User: The target is a hemerythrin-like domain-containing protein from Sphingobium, possibly just one domain of it, and the binder is a 66-residue minibinder.

Target sequence: MKYDLARDHDDLRVTMREFAQLLQRSNVEDMPEIARRRIVFSQLFREHMGREDAVVRGAGPALMTPEATKAVREHGRAMVALFLRYSDHIKCWTPAQIVNDWQGYRDAVLALQDALYERMEWEEAHLHPFFATMPRKAA

Starting binder: SDEDEEELYQKIAQEFVKGVVMGDKKEIRKARKGIKKLSEKSRDKVIDIIYELMEKFNISYFSFLA

What is the site like?

Advisor: It is helical, spanning target residues S42 to R57 and V72 to K91. Nonpolar side chains such as M49, V80, F83 and L84 lie among charged ones, including R46, D53, R57 and R77. All structures and binding effects here are computed estimates, untested by experiment.

User: What does F16->E + I50->K + L65->M do to the binder?

Advisor: It is predicted to weaken binding greatly. Originally, binder F16 rests against target F83 and L84, binder I50 against target V80, and binder L65 against target R46 and F83. The variant has no reliable pose. Placing charges against nonpolar surface is a plausible cause, but the three substitutions cannot be separated.

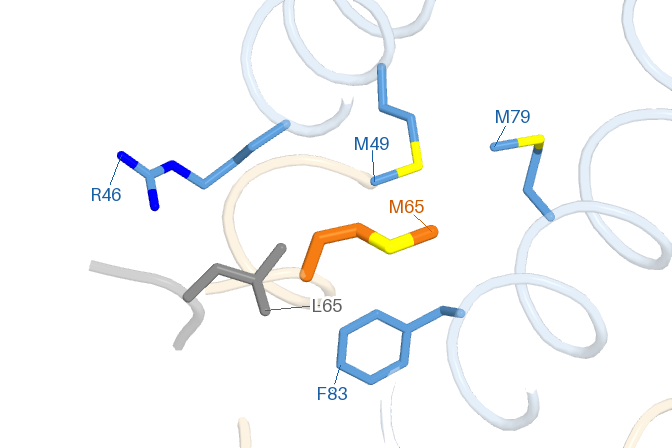
L65->M overlaid on the earlier pose near target R46, M49, M79 and F83, with the old side chain gray, the new one orange and target residues blue. The close-ups each come from a single predicted structure, whose polar contacts are dashed; the text goes by what most predictions agree on, which may be fewer bonds.

User: And I47->G + Y51->K + F62->D?

Advisor: This ranks far lower than the starting design, which remains the running best. Binder I47 normally covers target V80, A81 and L84, binder Y51 lies along target R73, G76 and R77, and binder F62 meets target M49. The variant cannot be placed with confidence. Glycine removes a side chain and may loosen the helix, while lysine brings positive charge toward arginines, so either could contribute.

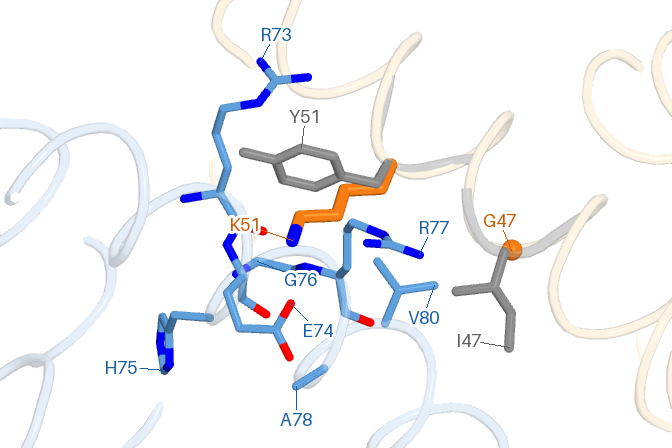
Y51->K and I47->G overlaid on the earlier pose, with target R73, G76, R77 and V80.

User: How does R32->K + F64->W + L65->I fare?

Advisor: Predicted binding is about unchanged. Binder K32 hydrogen-bonds to target S87, which the arginine also touched, and reaches target L84. Binder W64 keeps the contact with target F83, while binder I65 retains target R46 but loses F83 and a backbone hydrogen bond. Gains and losses may offset each other, and nothing is carried forward.

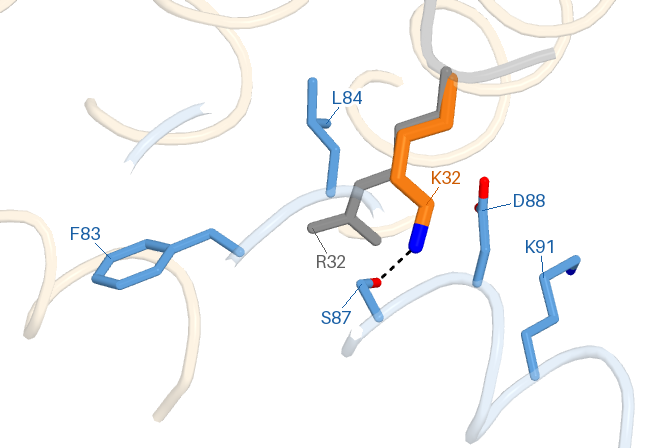
R32->K beside target L84, S87, D88 and K91.

User: What about L65->F alone?

Advisor: The modelled interaction gets stronger, making this the running best. Leucine contacted target R46 and F83, whereas phenylalanine reaches target F45 and Y86. The larger ring probably suits these aromatic neighbors better. Nearby, binder Y61 trades target V80 for M49.

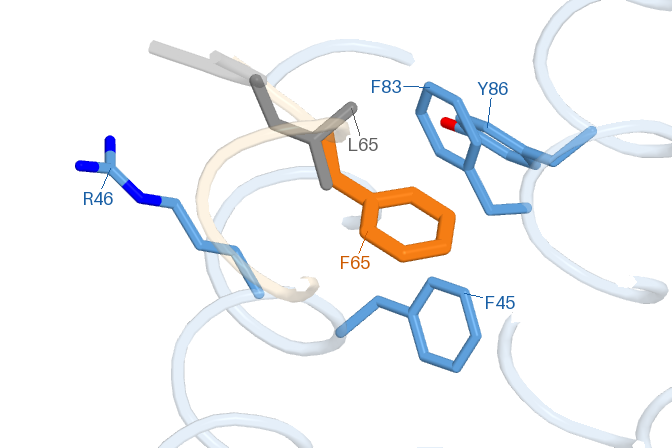
L65->F, with the old binder overlaid on the new pose, near target F45, R46, F83 and Y86.

User: What happens with Y51->F?

Advisor: It ranks about level, so tyrosine stays. The binder's ring still lies along target R73, G76 and R77, and now touches V80 too. The hydroxyl appears to add little here.

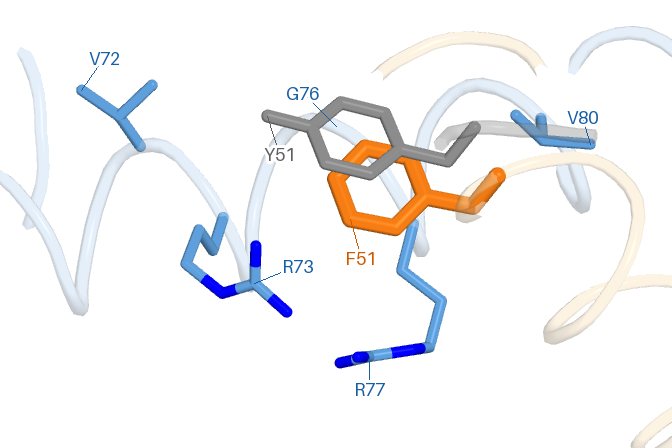
Y51->F against target R73, G76, R77 and V80.

User: And R32->K + Y51->W + F62->E?

Advisor: The calculation shows no real preference, and the running best stands. In that design, binder R32 forms a salt bridge with target D88. Lysine loses it but keeps the hydrogen bond to target S87. Binder W51 touches only target G76, giving up R73 and R77, and binder E62 stays near target R46 and G50, where the phenylalanine now sits. These losses are either cheap or compensated within the combination.

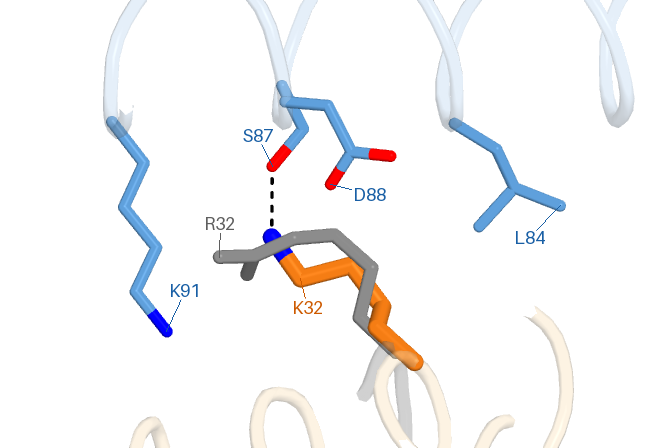
R32->K with target L84, S87, D88 and K91.

User: What does R32->K do by itself?

Advisor: Predicted binding holds steady, and arginine is retained. Again the binder's lysine gives up target D88 and K91, keeps its hydrogen bond to S87 and touches L84. Binder S60 also gains a hydrogen bond to target D53. The salt bridge to D88 therefore seems dispensable.

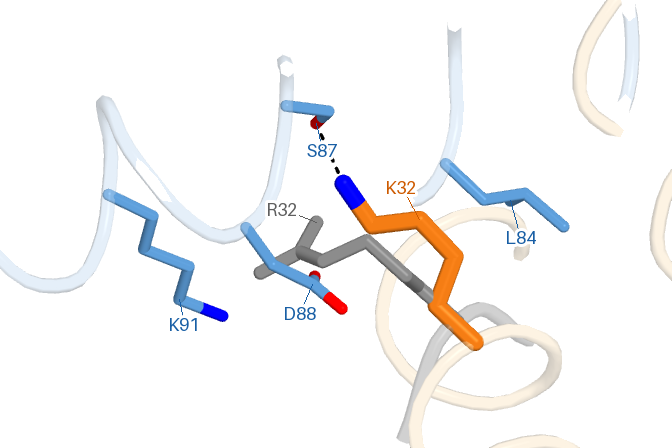
R32->K alone, near target L84, S87, D88 and K91.

User: How about I50->Y?

Advisor: It underperforms badly in silico and is dropped. Binder I50 sits against target V80, and with tyrosine no dependable pose emerges. The bulky, polar-tipped ring may not fit that space or may disturb the binder's own fold. Together with the earlier lysine variant, this suggests a need for a compact nonpolar residue.

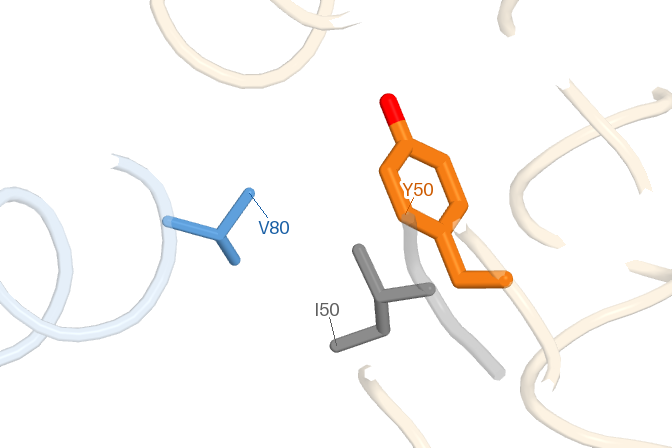
I50->Y beside target V80.

User: What does Y61->F do?

Advisor: It is predicted to strengthen binding and joins F65 in the running best. The binder's tyrosine contacted target M49 and M79. Phenylalanine keeps both, adds D53, G76 and V80, and makes a backbone hydrogen bond to D53. Without a hydroxyl to accommodate, the ring can probably settle more snugly into this largely nonpolar spot.

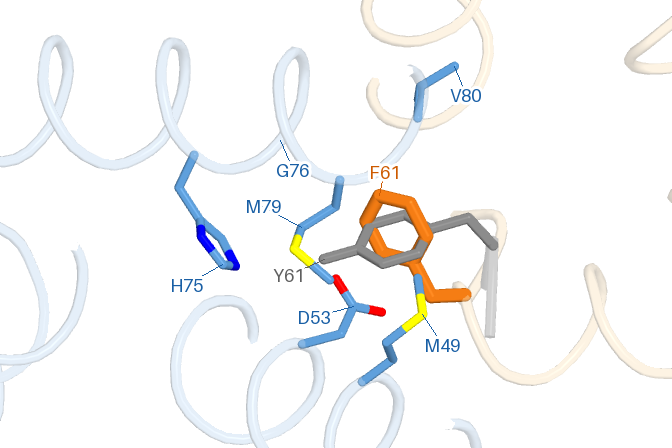
Y61->F among target M49, D53, G76, M79 and V80.

User: And D48->E?

Advisor: The ranking hardly moves, so aspartate stays. Binder D48 forms a salt bridge with target R77, while the longer glutamate touches R77 without forming one. Keeping a negative charge nearby may be enough.

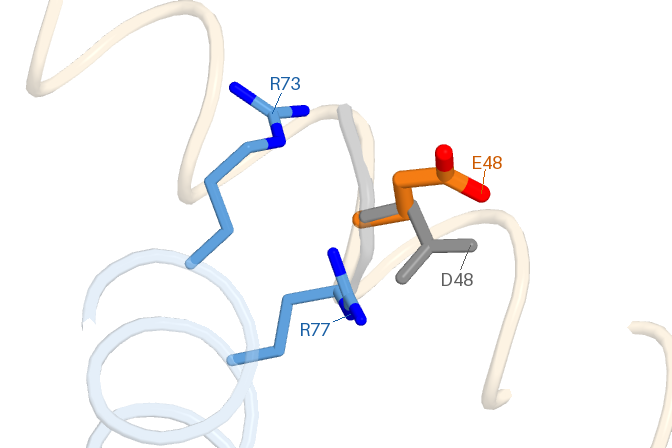
D48->E near target R73 and R77.

User: What about I59->E?

Advisor: The calculation strongly disfavors it, leaving the running best in place. Binder I59, in a loop, hydrogen-bonds through its backbone to target R57. Glutamate only grazes R57 despite its opposite charge, and binder F61 loses its hold on target D53. The isoleucine may support the loop's shape, or the new charge may be repelled by D53.

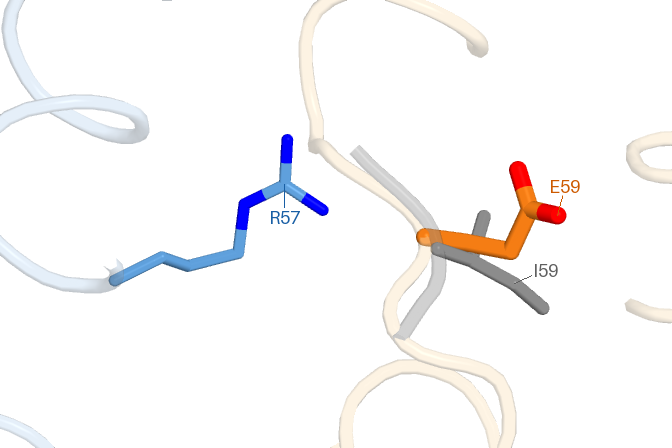
I59->E beside target R57.

User: How does E15->Q + F62->E + F64->L do?

Advisor: It outperforms the running best in silico, and all three substitutions are carried forward. Binder position 15 has no steady target contact before or after. Binder position 62 moves from target G50 to R46, a reasonable partner for glutamate. Binder L64 keeps target F83 but lets go of V80, and binder F16 loses target F83. The charge pairing might help, but F62->E also appeared in a neutral combination, and no substitution can take the credit alone.

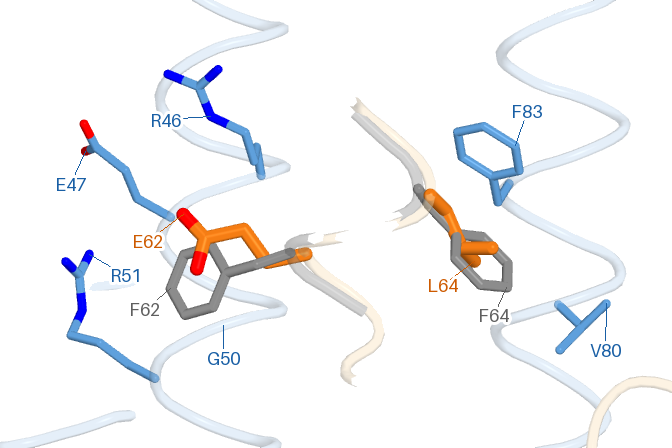
F62->E and F64->L with target R46, G50, V80 and F83.

User: And R32->P + Y51->V + I59->S?

Advisor: The modelled interaction gets weaker, so these are set aside. Binder P32 touches target F83, L84 and S87 but loses arginine's hydrogen bond and salt bridge. Binder V51 and S59 keep their predecessors' contacts, while binder F61 loses target M49. Proline could strain its helix, and the smaller side chains could fill space less well, but the cause is unresolved.

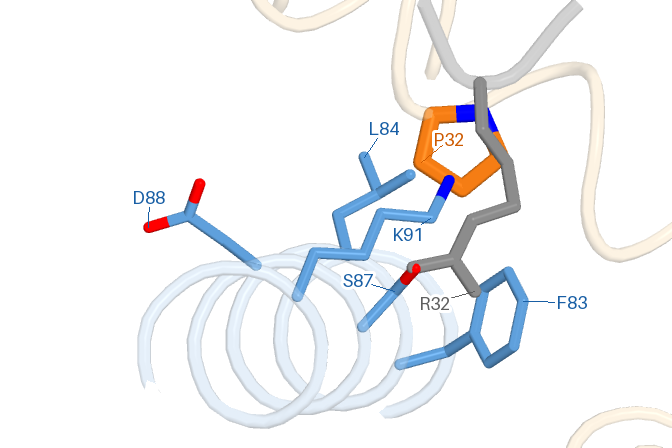
R32->P near target F83, L84, S87 and D88.

User: What does D48->E do in the current running best?

Advisor: Once more, predicted binding is essentially the same. The binder's glutamate stays against target R77 without the salt bridge, so either acid seems acceptable. Aspartate remains.

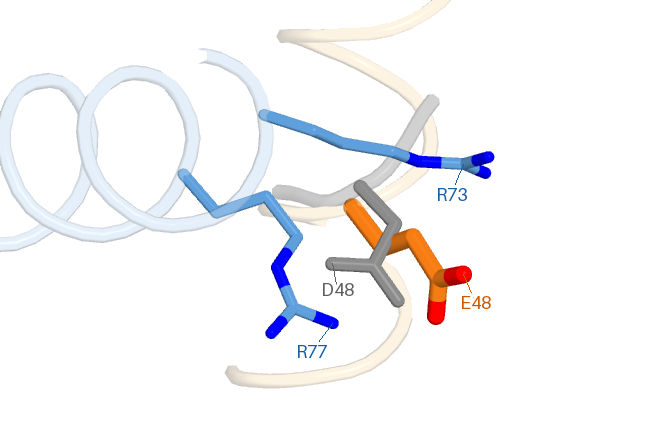
D48->E with target R73 and R77.

User: How about S60->Q?

Advisor: It ranks neither higher nor lower and is not kept. Binder S60 only brushes target D53 and R57, whereas glutamine lies against R57. Meanwhile, binder I47 loses target R77 and binder E62 loses target R46, which may cancel any benefit.

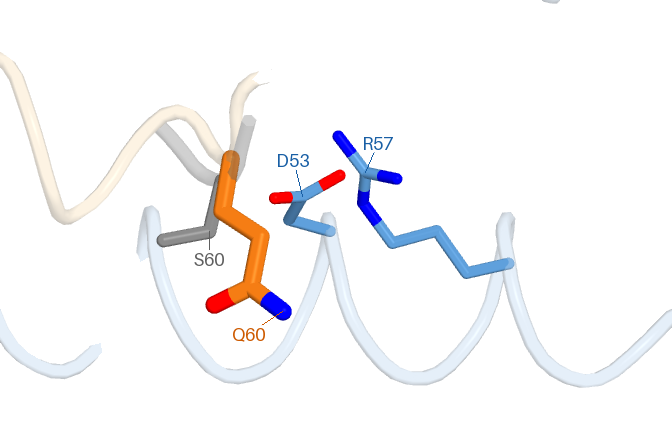
S60->Q near target D53 and R57.

User: And F65->W?

Advisor: The calculation favors it, and it becomes the running best. By now binder F65 contacts target F45, R46, M49 and F83. Tryptophan keeps them all and adds Y86, so its broader ring probably fills this hollow more completely. The gain comes even though binder I59 loses its backbone hydrogen bond to target R57, suggesting that this bond is not essential.

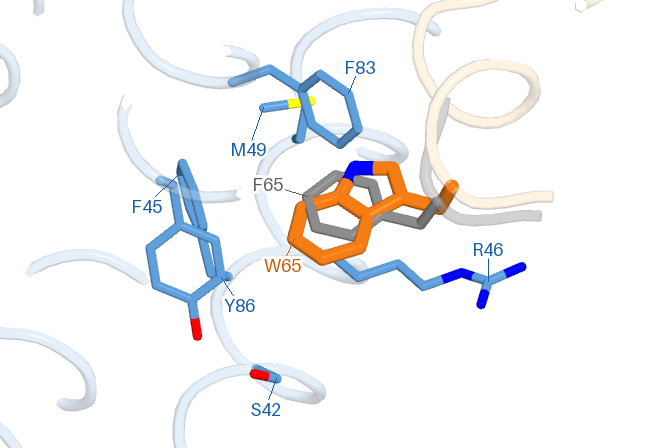
F65->W among target F45, R46, M49, F83 and Y86.

User: Which design comes out best overall?

Advisor: That one, which ranks far higher than the start and has a confidently predicted interface. Relative to the starting binder, it carries E15->Q + Y61->F + F62->E + F64->L + L65->W.

Final binder: SDEDEEELYQKIAQQFVKGVVMGDKKEIRKARKGIKKLSEKSRDKVIDIIYELMEKFNISFESLWA

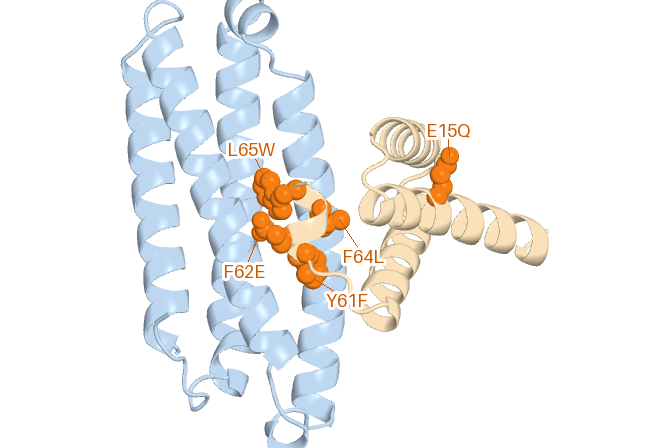
The whole final complex, with the target pale blue, the binder pale orange and side chains that differ from the start as orange spheres.

User: So what does this target want from a binder?

Advisor: The predictions favor aromatic anchors in the binder's fourth helix: tryptophan at 65, against target F45, R46, M49, F83 and Y86, and phenylalanine rather than tyrosine at 61, against target M49, M79 and V80. Binder F16, I47, I50 and L64 cover the nonpolar stretch of target V80, F83 and L84, though only position 50 was varied alone. At binder 51, tyrosine or phenylalanine suits the surface along target R73 to R77.

The charged contacts look more forgiving. Binder 32 accepts arginine or lysine near target S87, binder 48 accepts either acid near target R77, and binder E62 forms a salt bridge with target R46 in the final model.

The calculations argue most clearly against tyrosine at binder 50 and glutamate at binder 59, where isoleucine is favored in both cases. On the weaker evidence of combined substitutions, they also discourage charges against the nonpolar stretch, and glycine or proline in the contacting helices.